# Fitting a nanobody to a mixed surface on THEM4

How does a binder cover a surface that is acidic in one place, basic in another and greasy in between? Nonpolar groups favor burial, while charged and polar groups need partners to make up for the water they lose. That is the problem at this site, formed mostly by strands, on the acyl-coenzyme A thioesterase THEM4 from Vibrio.

The target sequence, possibly a single domain: MFIHTPINHQQCAVCCQPFFNSHSVIQFRVMSDGGVLGEIVATEKVQGYQGVMQGGAISALHDTAMTHCLFSRNVCAMTAQLNVRFIKPVPLHTLIQVEAHCVKSKRGLYVLQSSIFINGQCYSTAEAKFMEHRCTA

The starting nanobody: DVQLQESGGGLVQAGGSLRLSCAASGSVDDFWLLGWWRQAPGKEREFVARINNVGAIRLADSVKGRFTISIDSAENTLALQMNRLKPEDTAVYYCFALDDEAYWGQGTQVTVSS

The predicted pose of the binder on its target:
């Protein structure tokens, strides 16, 4: 099932509008293990060096995936720390899969991890800490 | 440095089964990702299966329903159970581990005869 954004997140530049390309909004679904999966093709809109995705856009992809993992658990939270590892340059015009899962949670602090794959190969990883915030209507 | 060593490869008839193991010098429970890739002669290395550090499993479409990936914490090994093998499964199979760096095993040959 696709994950719906809470009302206070419906103006998000990354996940509620075309961000990685000009024509589609990234959507996330819950996997059977409780993680989330999103798929998107990046275009020159988010290019860094020639033919590759800009590092900040890669970071935004990780963040939105982890945020949607929290949404799937009815949790709204703000990113407090984001650590991104860039393993291989992410090419444009290729189907990208991003997966996120929750590693631990305690008293409104959530630690999540995210991985970006193309054809099963890992191109980037991220770990982030989120601080719970109310989903205000 | 992490050392990875595959075992369990061999020759098998189509429809048969094999179980591959990968022994690691570090704890298998400490990696971001563990997985199996394979490479047939003249082809690029391709993804087969992976398991992440919370137990989430992903399989290539070509092996879903036939292959199972698992971690044996007591033996400190990563395993790949391969059932209903087909000639197109013939390849060198590589164990892969990711933490701060990527590590590859030396590979084990699997040959499936028709």
């Amino acid at each position: 099932m696709f994950i719906h954004t809470p009302i206070n997140h419906q103006q998000c530049a990354v996940c509620c509008q075309p961000f990685f390309n000009s024509h589609s909004v990234i959507q996330f679904r819950v996997m059977s293990d409780g993680g989330v999966l999103g798929e998107i093709v990046a275009t020159e809109k988010v290019q860094g060096y020639q033919g590759v995705m800009q590092g900040g856009a890669i970071s935004a992809l990780h963040d939105t995936a982890m945020t949607h993992c929290l949404f799937s658990r009815n949790v709204c939270a703000m990113t407090a720390q984001l650590n991104v590892r860039f393993i291989k340059p992410v090419p444009l015009h290729t189907l990208i899969q991003v997966e996120a899962h929750c590693v631990k949670s305690k008293r409104g602090l959530y630690v999540l991890q995210s991985s970006i794959f193309i054809n099963g190969q890992c191109y980037s990883t991220a770990e982030a800490k989120f601080m719970e915030h109310r989903c205000t209507a | 440095d992490v050392q990875l060593q595959e075992s369990g490869g061999g020759l098998v008839q189509a429809g048969g089964s094999l179980r591959l193991s990968c022994a690691a010098s570090g704890s298998v429970d400490d990696f971001w990702l563990l997985g199996w890739w394979r490479q047939a002669p003249g082809k690029e290395r391709e993804f087969v299966a992976r398991i992440n550090n919370v137990g989430a499993i992903r399989l290539a479409d070509s092996v879903k329903g036939r292959f199972t990936i698992s971690i044996d914490s007591a033996e400190n090994t990563l395993a790949l159970q391969m059932n209903r093998l087909k000639p197109e499964d013939t390849a060198v199979y590589y164990c892969f581990a990711l933490d701060d760096e990527a590590y590859w095993g030396q590979g084990t040959q699997v040959t499936v005869s028709s």

All structures and outcomes here are computed predictions, unverified by experiment. Numbering runs sequentially along each chain, without an antibody scheme. Each variant is made from and compared with the parent, the best design so far.

## 1. R58F

Would R58F, in CDR2, make the binder better?

Result: Probably not; it looks far worse. The parent's R58 lies against target M31 and E99 and forms salt bridges with target D33 and E99. The variant has no reliable modelled placement, plausibly because phenylalanine offers those acids no positive charge.

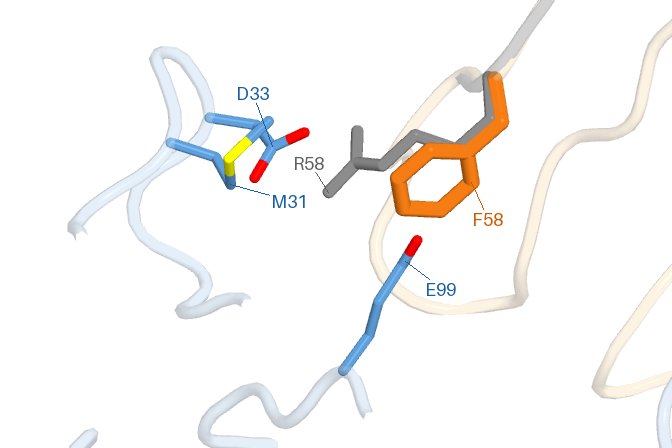
R58F overlaid on the parent's pose near target M31, D33 and E99, with the old side chain gray, the new one orange and target residues blue. Throughout, dashed lines are the polar contacts of just the one model drawn; only those that persist from model to model count as bonds in the text.

## 2. W32Y

Does the CDR1 variant W32Y retain, exceed or fall short of the parent's binding?

Result: It is predicted to fall short. W32 covers target Q113, T125 and A126 and hydrogen-bonds to S115. With tyrosine, the docking becomes uncertain. Its smaller ring and differently placed donor may be unable to do both jobs.

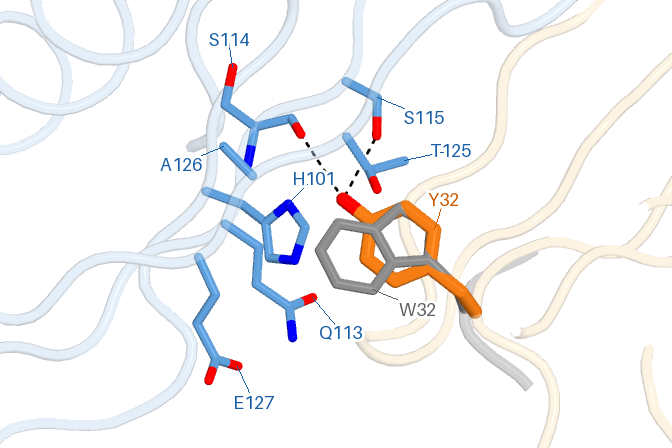
W32Y among target residues including Q113, S115, T125 and A126.

## 3. L33I

What does L33I, also in CDR1, do to the interaction?

Result: It loosens it, by prediction. Leucine touches target F117 and C122, whereas isoleucine reaches only F117. Binder W32 trades its hydrogen bond to target S115 for one to Q113, and binder D100 loses its salt bridge with target R85. Branching nearer the backbone may disturb the fit more widely.

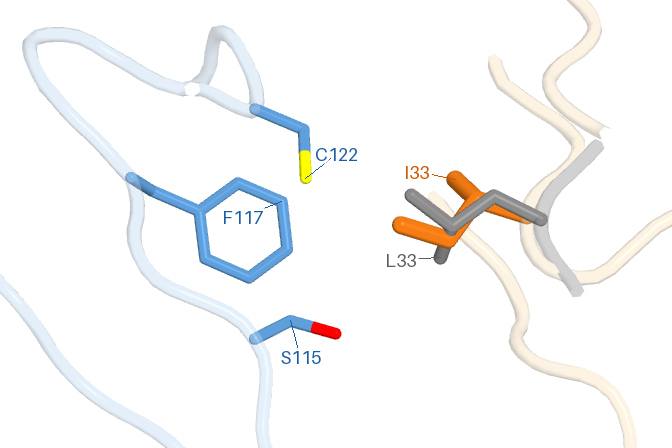
L33I beside target S115, F117 and C122.

## 4. D99K

What would you expect D99K, in CDR3, to do to binding strength?

Result: Probably strengthen it, and this variant becomes the parent. D99 has no lasting target contact, but K99 makes a backbone hydrogen bond to target R85. Binder D100 exchanges its salt bridge with R85 for a backbone hydrogen bond too. Since lysine and arginine repel, the benefit may come from the loop settling differently.

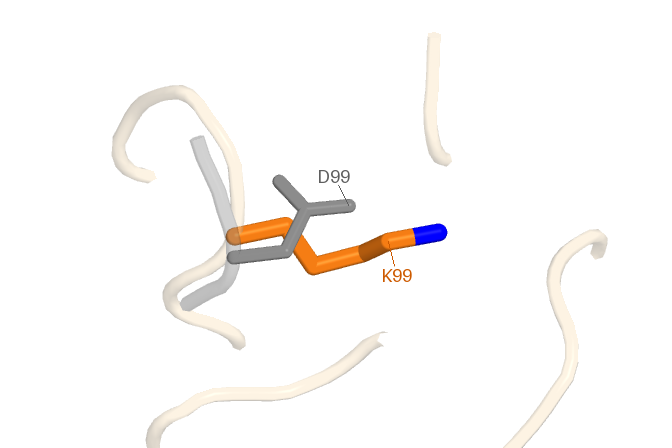
D99K, with no target residue near enough to be drawn.

## 5. R50Y, L98V and K99Q

Would R50Y in CDR2, with L98V and K99Q in CDR3, improve the binder?

Result: Probably not; the prediction is far worse, with no dependable pose. In the parent, R50 pairs with target E99 and leans on F117, L98 touches target I87 and C122, and K99 has its backbone bond to target R85. Losing charge or nonpolar reach could hurt, but the effects cannot be separated.

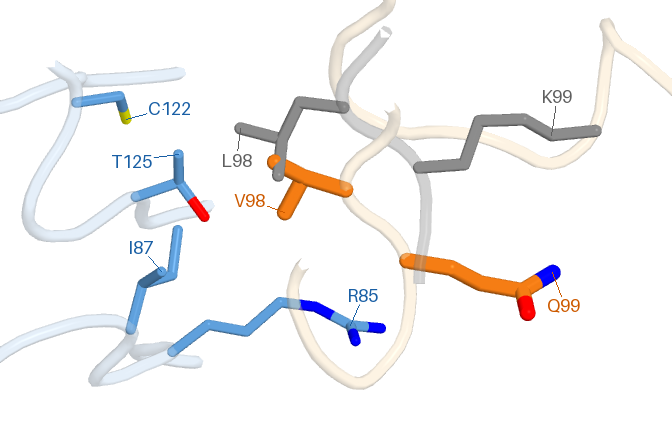
L98V and K99Q near target R85, I87, C122 and T125.

## 6. A56N

Does the CDR2 variant A56N match, beat or trail the parent?

Result: Its predicted binding trails by a wide margin. A56 rests against target D33, and with asparagine the model finds no convincing arrangement. There may be too little room for a larger, polar side chain.

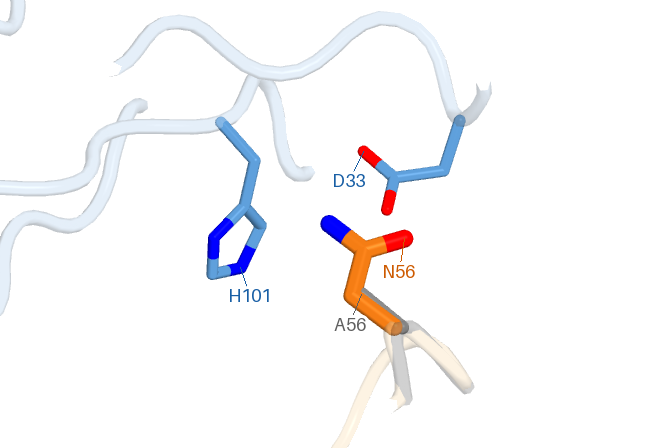
A56N overlaid on the parent's pose near target D33 and H101.

## 7. N52A, L98I and D100E

How do N52A in CDR2 and L98I and D100E in CDR3 affect the interaction?

Result: They loosen it greatly in the model, leaving the placement unresolved. In this parent, N52 only grazes target H101, L98 meets target I87 and C122, and D100 has a backbone bond to target R85. The CDR3 replacements preserve chemical character but alter shape, which may matter here, though no single culprit is identified.

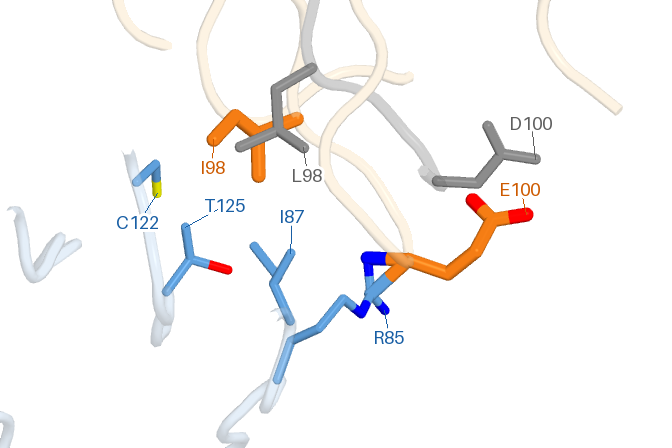
L98I and D100E near target R85, I87, C122 and T125.

## 8. L33F

What, if anything, should L33F do to binding strength?

Result: Probably weaken it. Phenylalanine touches target F117 and C122 just as leucine does, so the contacts do not explain the decline. Taken with L33I, it suggests that leucine's shape matters beyond its greasiness.

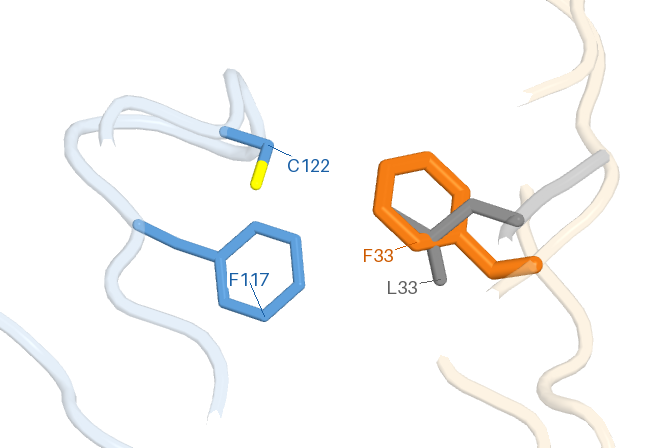
L33F beside target F117 and C122.

## 9. L98G

Would L98G give a better binder?

Result: Probably not; it looks much worse, and no trustworthy complex emerges. Glycine removes the side chain that lies against target I87 and C122. It likely leaves a gap and also makes CDR3 more flexible.

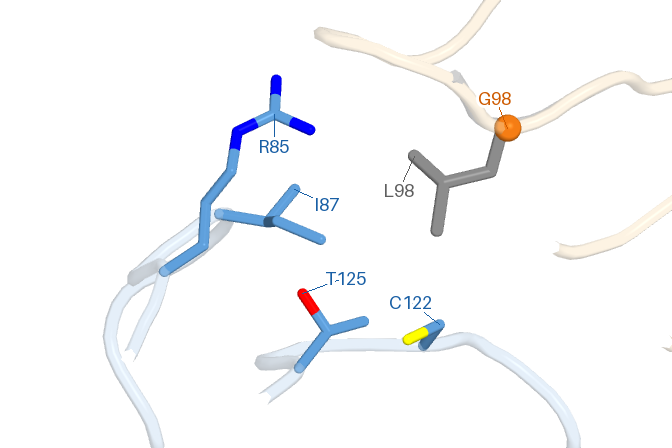
L98G overlaid on the parent's pose near target R85, I87, C122 and T125.

## 10. A102E

Does the CDR3 variant A102E retain, exceed or fall short of the parent's binding?

Result: It is predicted to exceed it and becomes the parent, carrying D99K along. Alanine makes no persistent contact, while glutamate forms a salt bridge with target K88. Its length and negative charge apparently recruit a partner that alanine cannot use.

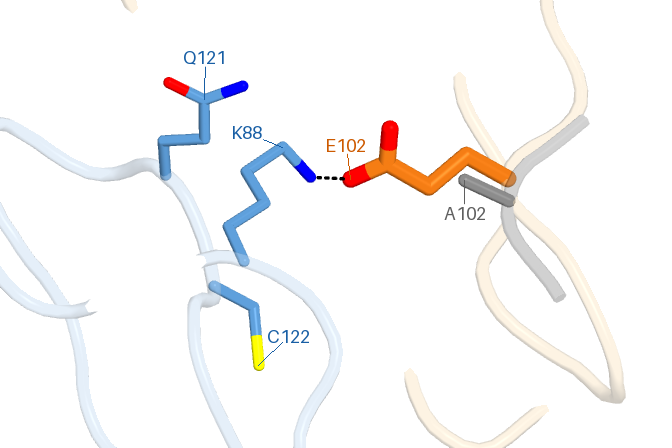
A102E near target K88, Q121 and C122.

## 11. V54A, R58K and L98P

What do V54A and R58K in CDR2, with L98P in CDR3, do to the interaction?

Result: They are predicted to loosen it severely, and the binder has no clear placement. The parent's V54 touches target H101, R58 bridges target D33 and E99, and L98 contacts target I87 and C122. Alanine is smaller, lysine lacks arginine's forked tip, and proline constrains the backbone. Any of these could contribute.

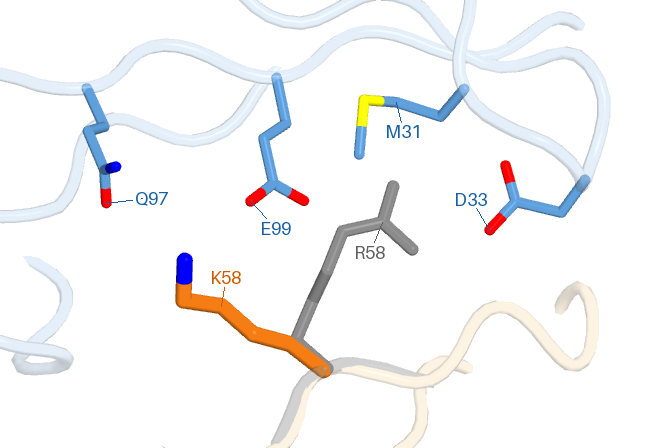
R58K overlaid on the parent's pose near target M31, D33, Q97 and E99.

## 12. N52Q, V54S and D100W

What would you expect of N52Q and V54S in CDR2, combined with D100W?

Result: Probably weaker binding. N52 hydrogen-bonds to target H101 in this parent, but Q52 merely brushes target E99, H101, S115 and F117. S54 still touches H101, and W100 keeps the backbone bond to target R85 while also lying against it. Binder L33 loses target C122, and binder A56 loses target D33. These losses may outweigh the added contact, though no one replacement can be blamed.

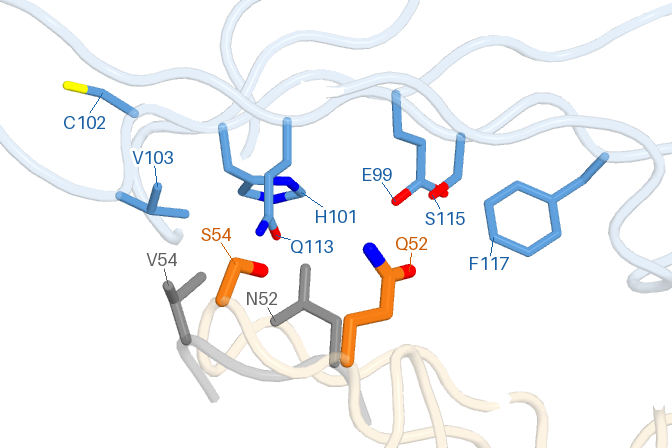
V54S and N52Q among target residues including E99, H101, S115 and F117.

## 13. D100S

Would D100S make the binder better?

Result: Probably not; it looks far worse, with no settled docking. The parent's D100 makes a backbone bond to target R85, which does not explain the loss. Removing negative charge may contribute, but the variant with uncharged W100 keeps its pose, so charge is unlikely to be the whole story.

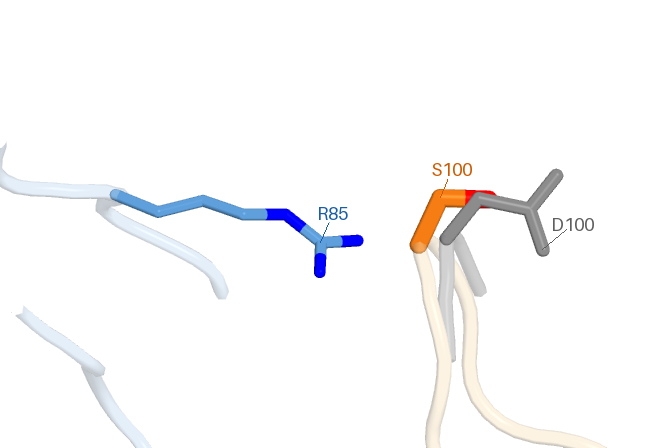
D100S overlaid on the parent's pose beside target R85.

## 14. D30G, I57S and E101G

With D30G in CDR1, I57S in CDR2 and E101G in CDR3, does binding match, beat or trail the parent's?

Result: It is predicted to beat it, and all three replacements pass into the new parent. Before and after, binder position 30 has no stable contact, 57 skims target D33, and 101 skims target R85. The contacts leave the gain unexplained. Freer loops or reduced negative charge might help, but no replacement earns individual credit.

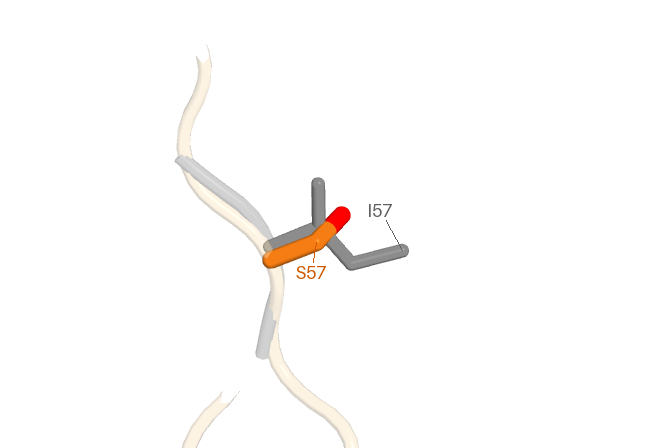
I57S, with no target residue close enough to be drawn.

## 15. L33G, G101P and E102Q

What does L33G in CDR1, with G101P and E102Q in CDR3, do to the interaction?

Result: It loosens sharply in the prediction, and the pose becomes unreliable. Glycine deletes the side chain touching target F117 and C122, proline stiffens a position that grazes target R85, and glutamine lacks the charge that pairs with target K88. Their separate costs are unknown.

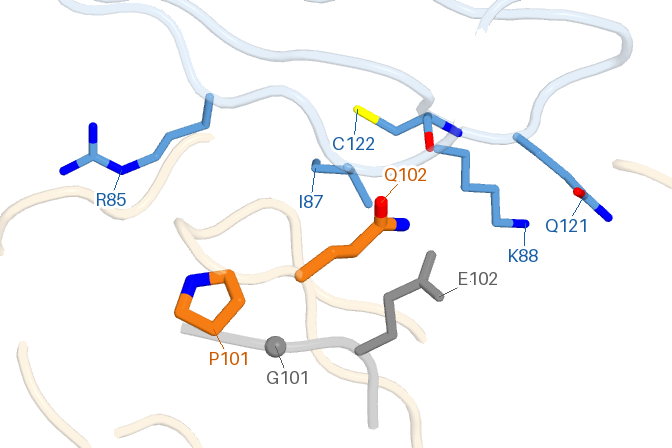
E102Q and G101P near target R85, I87, K88, Q121 and C122.

## What this target wants

The best design overall is variant 14, carrying D30G, I57S, D99K, E101G and A102E. It is predicted to bind far better than the start, with a confidently modelled interface.

Its sequence: DVQLQESGGGLVQAGGSLRLSCAASGSVDGFWLLGWWRQAPGKEREFVARINNVGASRLADSVKGRFTISIDSAENTLALQMNRLKPEDTAVYYCFALKDGEYWGQGTQVTVSS

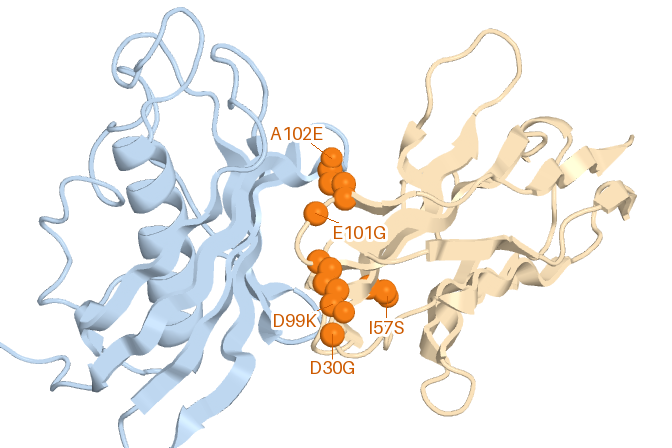
The final complex, with the target pale blue, the binder pale orange and side chains that differ from the start as orange spheres.

The predictions favor complementary charges: binder R58 against target D33 and E99, R50 against target E99, and E102 against target K88. They favor lysine at binder 99 and aspartate at 100, both making backbone bonds to target R85.

For packing, they favor binder W32 over target Q113, T125 and A126, with its hydrogen bond to S115. Leucines suit binder 33 and 98, covering target F117, C122 and I87, and a small alanine suits binder 56. Binder N52, N53 and V54 surround target H101, while framework W37 and F47 meet target G120, although these are not tested individually.

The predictions argue against removing the charge at binder 58, shrinking 32 or 98, enlarging 56, or putting serine at 100. Even a similar nonpolar side chain can fit less well, as position 33 shows. The computed gains all come from positions that had little or no contact with the target.